Researcher: The target is a DUF305 domain-containing protein from Pseudomonadota.

Target sequence: MQKTPNAAPHSHEASTTSSLGNSEASEAYRRVNERMHKDMMTDATGDADVDFMRGMIPHHQGAIDMAKVALQYGKDPIVRALAEDVIRAQEGEITMMQEWLDARVS

Starting minibinder: SDSRRRSYEIMRRHFQREADDNQRFADRKYRNGLITYDQYQLLLAISEQRMENSPAYRYYMRYARRNS

Folding the sequences together gives this model.
Amino acid sequence: MQKTPNAAPHSHEASTTSSLGNSEASEAYRRVNERMHKDMMTDATGDADVDFMRGMIPHHQGAIDMAKVALQYGKDPIVRALAEDVIRAQEGEITMMQEWLDARVS
Amino acid sequence: SDSRRRSYEIMRRHFQREADDNQRFADRKYRNGLITYDQYQLLLAISEQRMENSPAYRYYMRYARRNS
């Protein structure tokens, strides 16, 4: 058992915790991807336009969620600016797609 | 056909707004000193390319051409 002389008794697997920063981002991306695929599993209505719009909303939410992970862990200023832009633009497209769906099926 | 016209107008208004917003977003980053001029030009180019290549935009453009 290799514990540092000054290690706190609660410092378990410190190398695992401190070395998992990139693993935390990777796990966050994995969870976003899994949720996106689950949410994209929708029953077809038979209207190709409606089915496209309905499937694109969870796809867009997945892109937004990935961009949020990039903002949580990423440091490159251009990557961060792109992530902010993805969130803004994709939220706008979700709003448009929902409005389109409401007009078609209402 | 009125339903189709409303659908086109919803998408058209949205993508015109997105183009304007892409410009305003990049302008704000540059004016606030958050990016260099070269990064500003890159951000504009990437934002425009992202919009034009998005599945929703390409779907809208194909649908508009078919109905024109």
């Amino acid at each position: 058992m290799q514990k540092t002389p000054n290690a706190a008794p609660h410092s378990h697997e410190a190398s695992t915790t401190s070395s998992l920063g990139n693993s935390e981002a990777s796990e966050a991306y994995r969870r976003v991807n899994e949720r996106m695929h689950k949410d994209m599993m929708t029953d077809a209505t038979g209207d190709a336009d409606v089915d496209f719009m309905r499937g694109m909303i969870p796809h867009h939410q997945g892109a937004i969620d990935m961009a949020k992970v990039a903002l949580q862990y990423g440091k490159d200023p251009i990557v961060r600016a792109l992530a902010e832009d993805v969130i803004r633009a994709q939220e706008g497209e979700i709003t448009m797609m929902q409005e389109w769906l409401d007009a078609r099926v209402s | 056909s009125d339903s189709r016209r409303r659908s086109y107008e919803i998408m058209r208004r949205h993508f015109q707004r997105e183009a304007d917003d892409n410009q305003r977003f990049a302008d704000r980053k540059y004016r606030n000193g958050l990016i260099t001029y070269d990064q500003y030009q890159l951000l504009l180019a990437i934002s425009e390319q992202r919009m034009e290549n998005s599945p929703a935009y390409r779907y809208y453009m194909r649908y508009a051409r078919r109905n024109s």

No assay stands behind any of this, as the structures and every effect on binding are model predictions.

What does K29G do to the binder?

Modeller: Predicted affinity falls sharply. In the starting design, which is our baseline, K29 on the binder's first helix forms a salt bridge with the target's E84. Glycine has no side chain to offer that acid, and it tends to loosen a helix. Either could be why the model can no longer place the binder reliably.

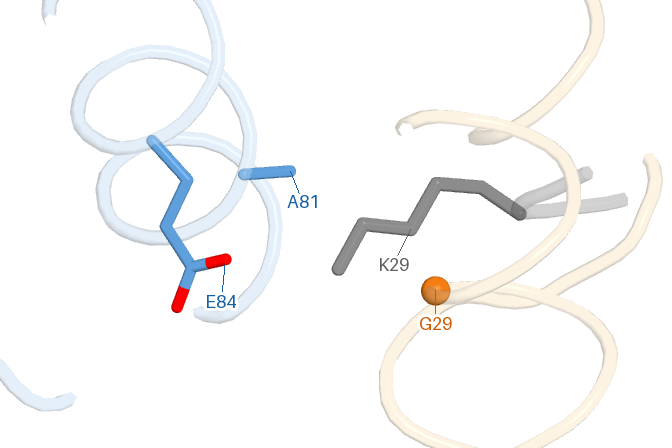
K29G near the target's A81 and E84, with the old side chain in gray, the new one in orange and target residues in blue. Dashes in these pictures mark polar contacts in a single prediction; the text follows the consensus of the predictions, so the two can differ.

Researcher: How about L43K, in the binder's second helix?

Modeller: It is predicted to destabilize the complex severely. L43 rests against the target's A81 and L82, a nonpolar patch well suited to leucine. With lysine there is no dependable binding pose, probably because a charged group is costly to bury on such a surface.

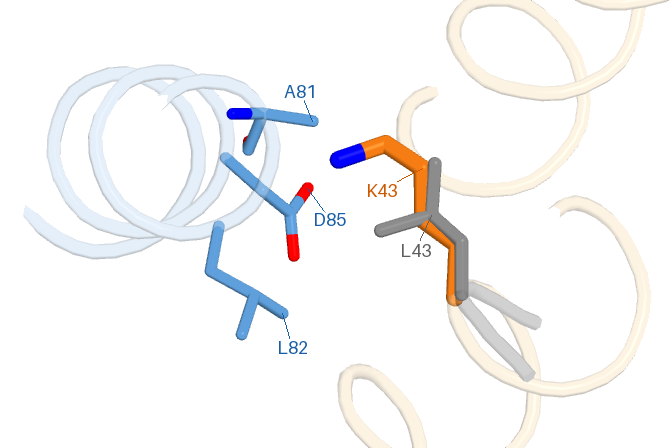
L43K laid onto the baseline's pose, beside the target's A81, L82 and D85.

Researcher: And F25Q, back in the first helix?

Modeller: That variant is predicted to bind far worse. The binder's F25 lies across the target's A81, E84 and D85. Even acidic residues have carbon stems that a flat ring can cover. Glutamine is narrower and more polar, so it presumably covers them poorly, and the binder's position becomes uncertain.

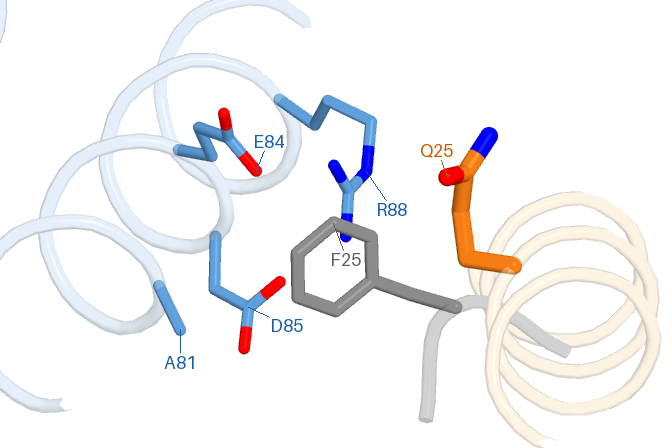
F25Q with the target's A81, E84, D85 and R88.

Researcher: What happens with E18Y?

Modeller: Predicted affinity decreases steeply. The binder's E18, in the first helix, sits close to the target's E93, so removing one of two negative charges might look helpful. Yet the tyrosine variant has no well-defined pose. The ring may be too bulky for the spot, but the contacts don't settle it.

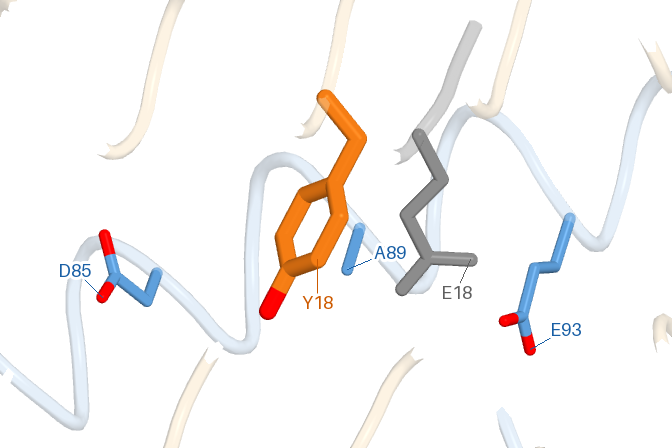
E18Y with the target's D85, A89 and E93.

Researcher: Returning to binder position 25, what about F25Y?

Modeller: It is predicted to diminish binding greatly. Tyrosine keeps the ring that lies over the target's A81, E84 and D85 and adds only a hydroxyl, yet no reliable complex emerges. Taken with the glutamine result, this suggests that being aromatic is not enough, and that the site tolerates a polar tip poorly.

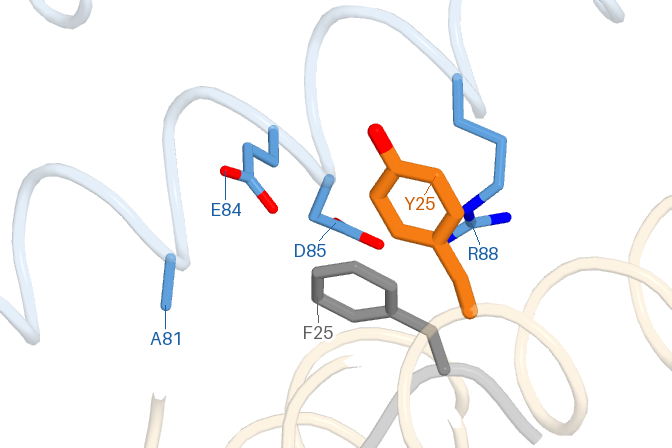
F25Y with the target's A81, E84, D85 and R88.

Researcher: What does A56W do in the binder's third helix?

Modeller: The variant is predicted to bind worse. The binder's A56 only grazes the target's F52 and E93, so there may be space to fill. With tryptophan, though, the model cannot settle on a pose. Its large, rigid double ring may not fit the space available.

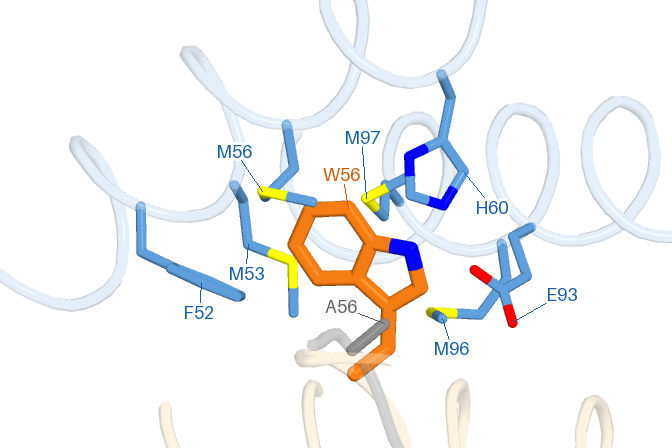
A56W laid onto the baseline's pose, among the target's F52, M53, M56, H60, E93, M96 and M97.

Researcher: How does the pair F25N/Y59V fare?

Modeller: Predicted affinity falls a long way. The binder gives up two rings at once: F25 over the target's A81, E84 and D85, and Y59 in the third helix, which hydrogen-bonds to the target's D49 and leans on D49, F52 and M53. Both replacements are much smaller, and the pose is no longer trustworthy. Asparagine fits the pattern of polar residues doing badly at position 25, but the two effects can't be separated.

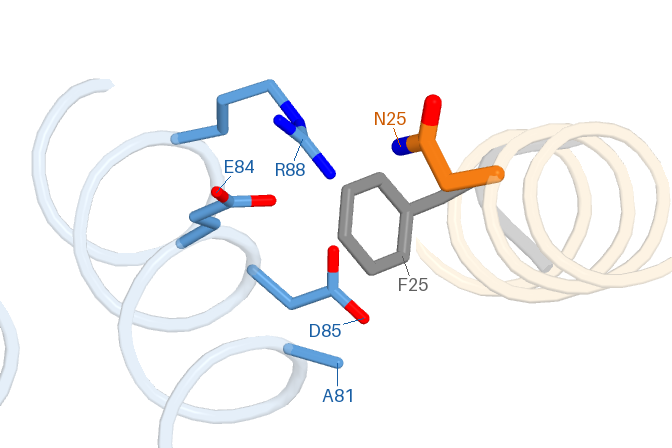
F25N, one edit of the pair, with the target's A81, E84, D85 and R88.

Researcher: What about I10L?

Modeller: It is predicted to destabilize the complex. I10, in the binder's first helix, nestles against the target's E99 and W100. Leucine has the same size and much the same greasiness but branches one carbon farther out. The variant can't be placed with any certainty, which hints that exact shape matters here.

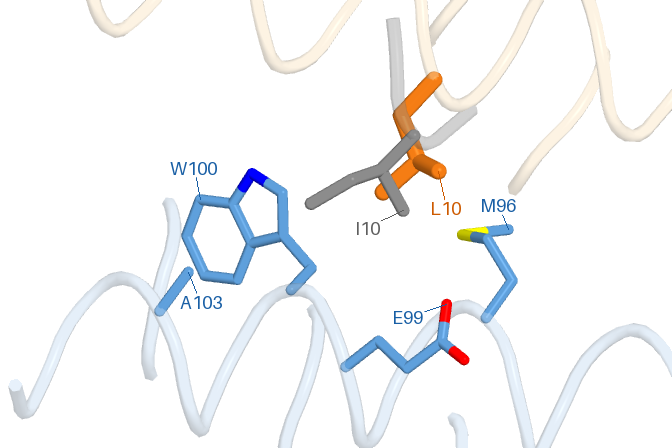
I10L with the target's M96, E99, W100 and A103.

Researcher: And Y63W?

Modeller: Predicted affinity decreases. Y63, in the binder's third helix, makes only glancing contact with the target's D49, and tryptophan leaves the binding pose unresolved. A wider ring without the hydroxyl may sit awkwardly there, though so faint a contact explains little. The starting design remains the baseline.

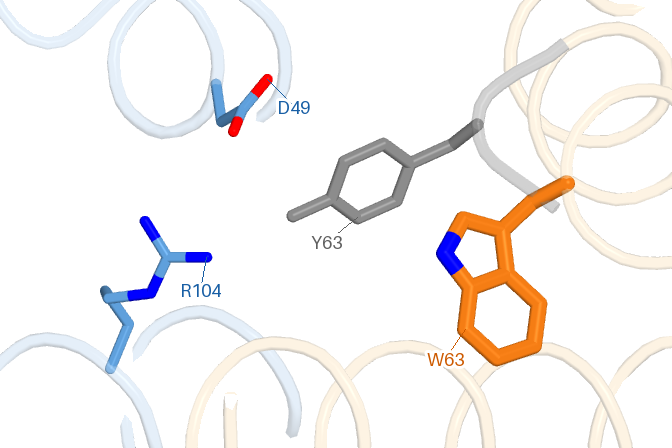
Y63W laid onto the baseline's pose, near the target's D49 and R104.

Researcher: What is the effect of Y59F?

Modeller: It is predicted to boost binding, and it becomes the baseline. Without its hydroxyl, the binder's residue 59 loses the hydrogen bond to the target's D49, but the ring still meets D49, F52 and M53 and now reaches W100 as well. A wholly nonpolar ring seems to suit this largely hydrophobic cluster better.

The rest of the interface shifts too. The binder's Y63 gains a hydrogen bond to the target's R104, its E18 settles against E93, and its F25 trades A81 for R88. The binder's S7 loses a hydrogen bond to the target's W100, and its F15 comes away from E93.

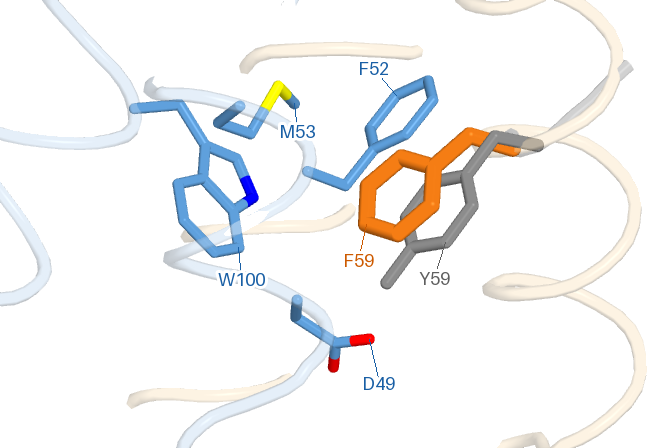
Y59F with the target's D49, F52, M53 and W100.

Researcher: From that baseline, what does R6Q/F59L do?

Modeller: This variant is predicted to bind much worse. Leucine at binder position 59 keeps no lasting contact with the target's D49, F52, M53 or W100, all of which phenylalanine reaches. In the first helix, R6 rests on the target's A103, while glutamine only brushes it. The binder's S7 and F25 regain their earlier contacts, but its I10 leaves the target's W100 and its R66 loses a salt bridge to D49. Losing the ring looks like the larger cost, although neither edit appears alone.

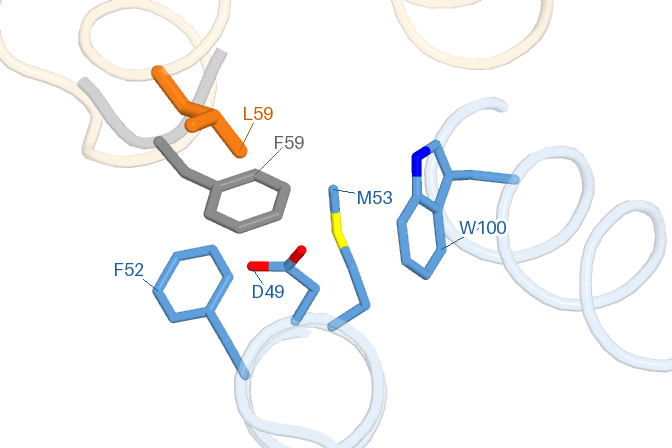
F59L, one edit of the pair, with the target's D49, F52, M53 and W100.

Researcher: How about M61Q?

Modeller: Predicted affinity rises, so M61Q joins Y59F in the baseline. Neither methionine nor glutamine at this position in the binder's third helix makes sustained contact with the target, so the contacts don't account for the gain. A polar side chain may simply be more comfortable on a face that points away from the interface.

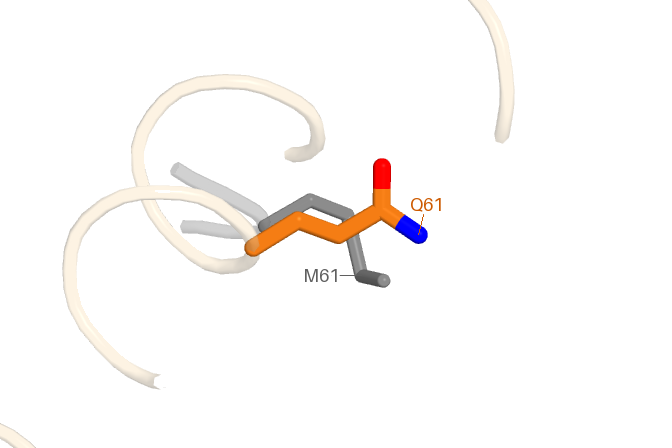
M61Q, with no target residue close enough to be drawn.

Researcher: What about A56H/Y63I?

Modeller: Together they are predicted to destabilize the complex badly. In the baseline, the binder's A56 lightly touches the target's F52 and E93, and its Y63 skims D49, W100 and R104. With both edits, the model finds no convincing pose. Histidine puts a rigid ring at position 56, as tryptophan did, and isoleucine removes the ring and hydroxyl at 63. Either or both could be responsible.

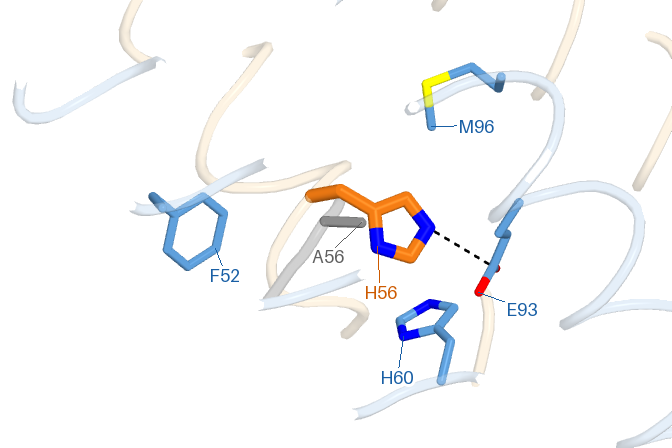
A56H, one edit of the pair, with the target's F52, H60, E93 and M96.

Researcher: And L42E, in the binder's second helix?

Modeller: Predicted affinity is essentially unchanged, and the edit is not kept. Neither leucine nor glutamate here engages the target consistently. Compare the neighboring L43, which faces the target and did not tolerate lysine. One step along a helix turns a side chain by about a hundred degrees, which can be enough to point it out of the interface.

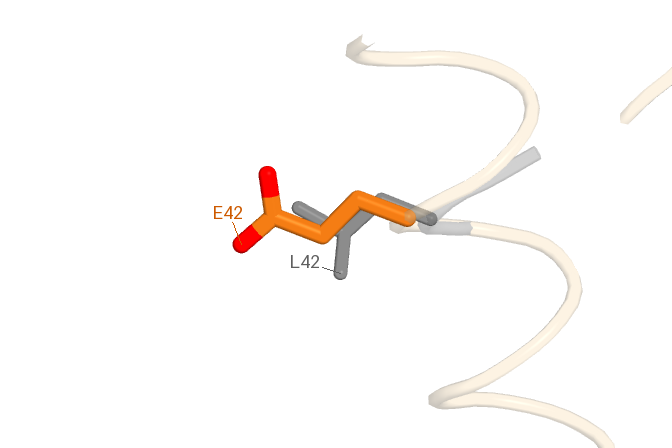
L42E, with no target residue close enough to be drawn.

Researcher: What does K29R/A56L give?

Modeller: It is predicted to stabilize the complex, and both edits enter the baseline. The binder's K29 touches the target's A81 and pairs with E84. Arginine keeps both contacts, and its broad charged head adds a salt bridge to D85 and a hydrogen bond to the backbone of A81. At binder position 56, leucine fits against the target's M53, E93, M96 and M97, where alanine hardly reached anything. A flexible aliphatic side chain may adapt to those methionines in a way that rings cannot.

Elsewhere, the binder's M11 gains contact with the target's M96, and its L43 with L82. The binder's R50 loses a salt bridge to the target's D85 but also moves clear of the like-charged R88, and its P55 leaves the target's M56. Both edits add plausible contacts, so neither can take the credit alone.

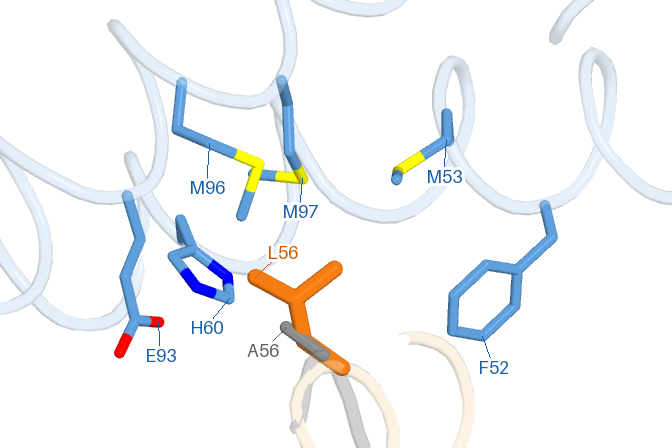
A56L, one edit of the pair, with the target's F52, M53, H60, E93, M96 and M97.

Researcher: How does L34I compare?

Modeller: It is predicted to bind about as well as the baseline, which stays as it is. Position 34 lies in the loop between the binder's first two helices, and neither side chain has a lasting hold on the target. The same pair of residues mattered at position 10, presumably because that one lies against the target.

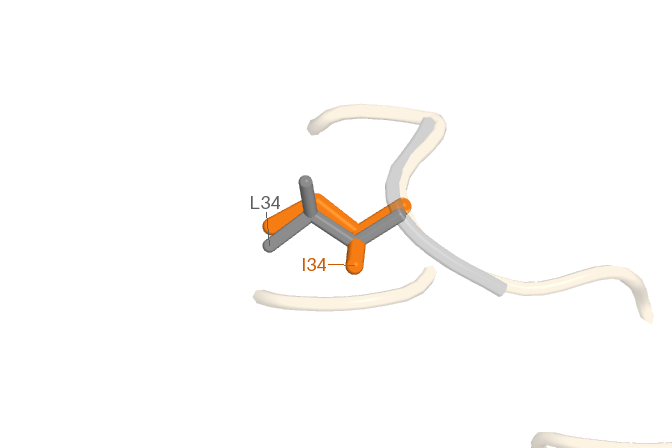
L34I, with no target residue close enough to be drawn.

Researcher: What happens with S47L?

Modeller: Predicted affinity decreases markedly. S47, in the binder's second helix, hydrogen-bonds to the target's D85. Leucine still touches D85 but cannot bond to it, which probably leaves a charged group covered by a greasy one. The binder's R50 regains its salt bridge to D85 and its F25 returns to the target's A81. Along the first helix, however, R13 loses its salt bridge to the target's E99, F15 leaves M96 and E18 leaves E93.

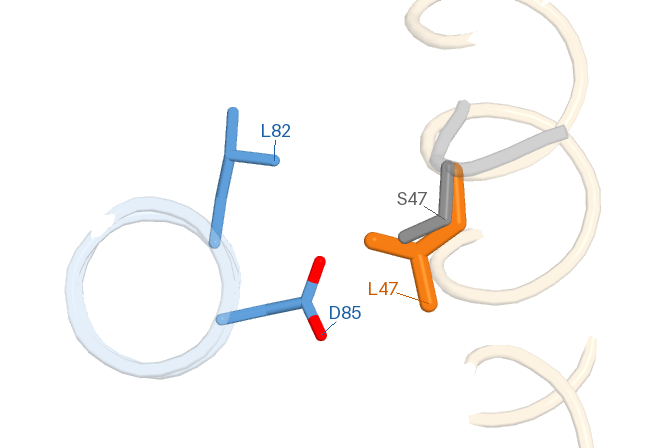
S47L with the target's L82 and D85.

Researcher: And S47L/R62D?

Modeller: The pair is predicted to diminish binding, though less than S47L alone. Leucine again replaces the hydrogen bond to the target's D85 with simple contact. The binder's R50 again pairs with D85, and its Y63 leans on the target's D49 and W100. Meanwhile the binder's E18 leaves the target's E93, its F25 leaves R88, and its R29 loses the backbone bond to A81. R62D, in the third helix, seems to soften the loss, but neither residue at 62 holds on to the target, so the reason is unclear. Neither edit is kept.

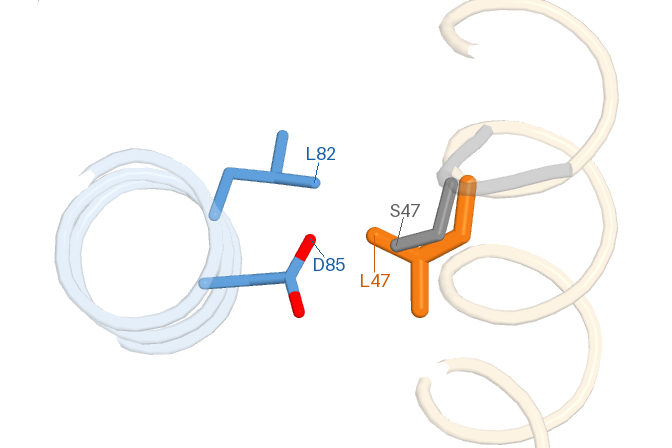
S47L, one edit of the pair, with the target's L82 and D85.

Researcher: Which design comes out best overall?

Modeller: The one carrying K29R/A56L/Y59F/M61Q. It is predicted to bind far better than the starting design, and the model is confident about its interface.

Final sequence: SDSRRRSYEIMRRHFQREADDNQRFADRRYRNGLITYDQYQLLLAISEQRMENSPLYRFYQRYARRNS

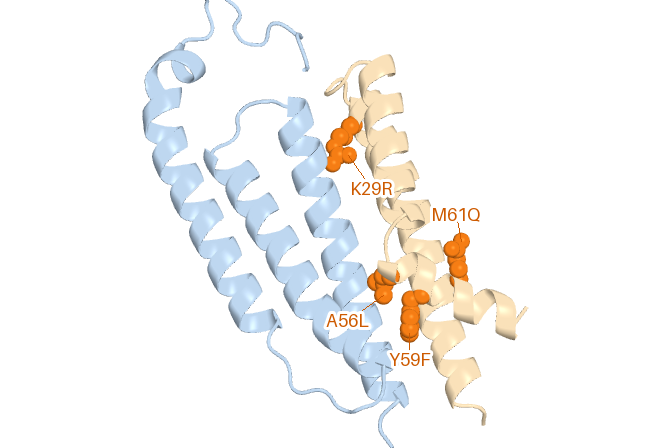
The final complex, with the target in pale blue, the binder in pale orange and the side chains that differ from the start as orange spheres.

Researcher: So what does this target want from a binder?

Modeller: The predictions favor well-fitted nonpolar side chains on the target's helical surface around F52, M53, M96, M97 and W100. On the binder, that means phenylalanine at 59, isoleucine at 10 and probably leucine at 56, supported by M11 and F15. Tyrosine at binder position 63 supplies a hydrogen bond to the target's R104.

Along the target's stretch from I78 to R88, they favor a mixture. Binder position 43 suits leucine, against I78, A81 and L82, and position 25 suits phenylalanine, which ends up against R88. The acids E84 and D85 call for polar partners: a positive residue at binder position 29, arginine in the best design, and a small hydrogen-bonding serine at 47.

The predictions argue against glycine at binder position 29, lysine at 43, polar groups at 25, leucine at 47 or 10, tyrosine at 18 and tryptophan at 56 or 63. Variants that give up the ring at 59 also do poorly, though always alongside another edit. Away from the target there is more freedom, with 34 and 42 tolerating their edits and glutamine favored over methionine at 61.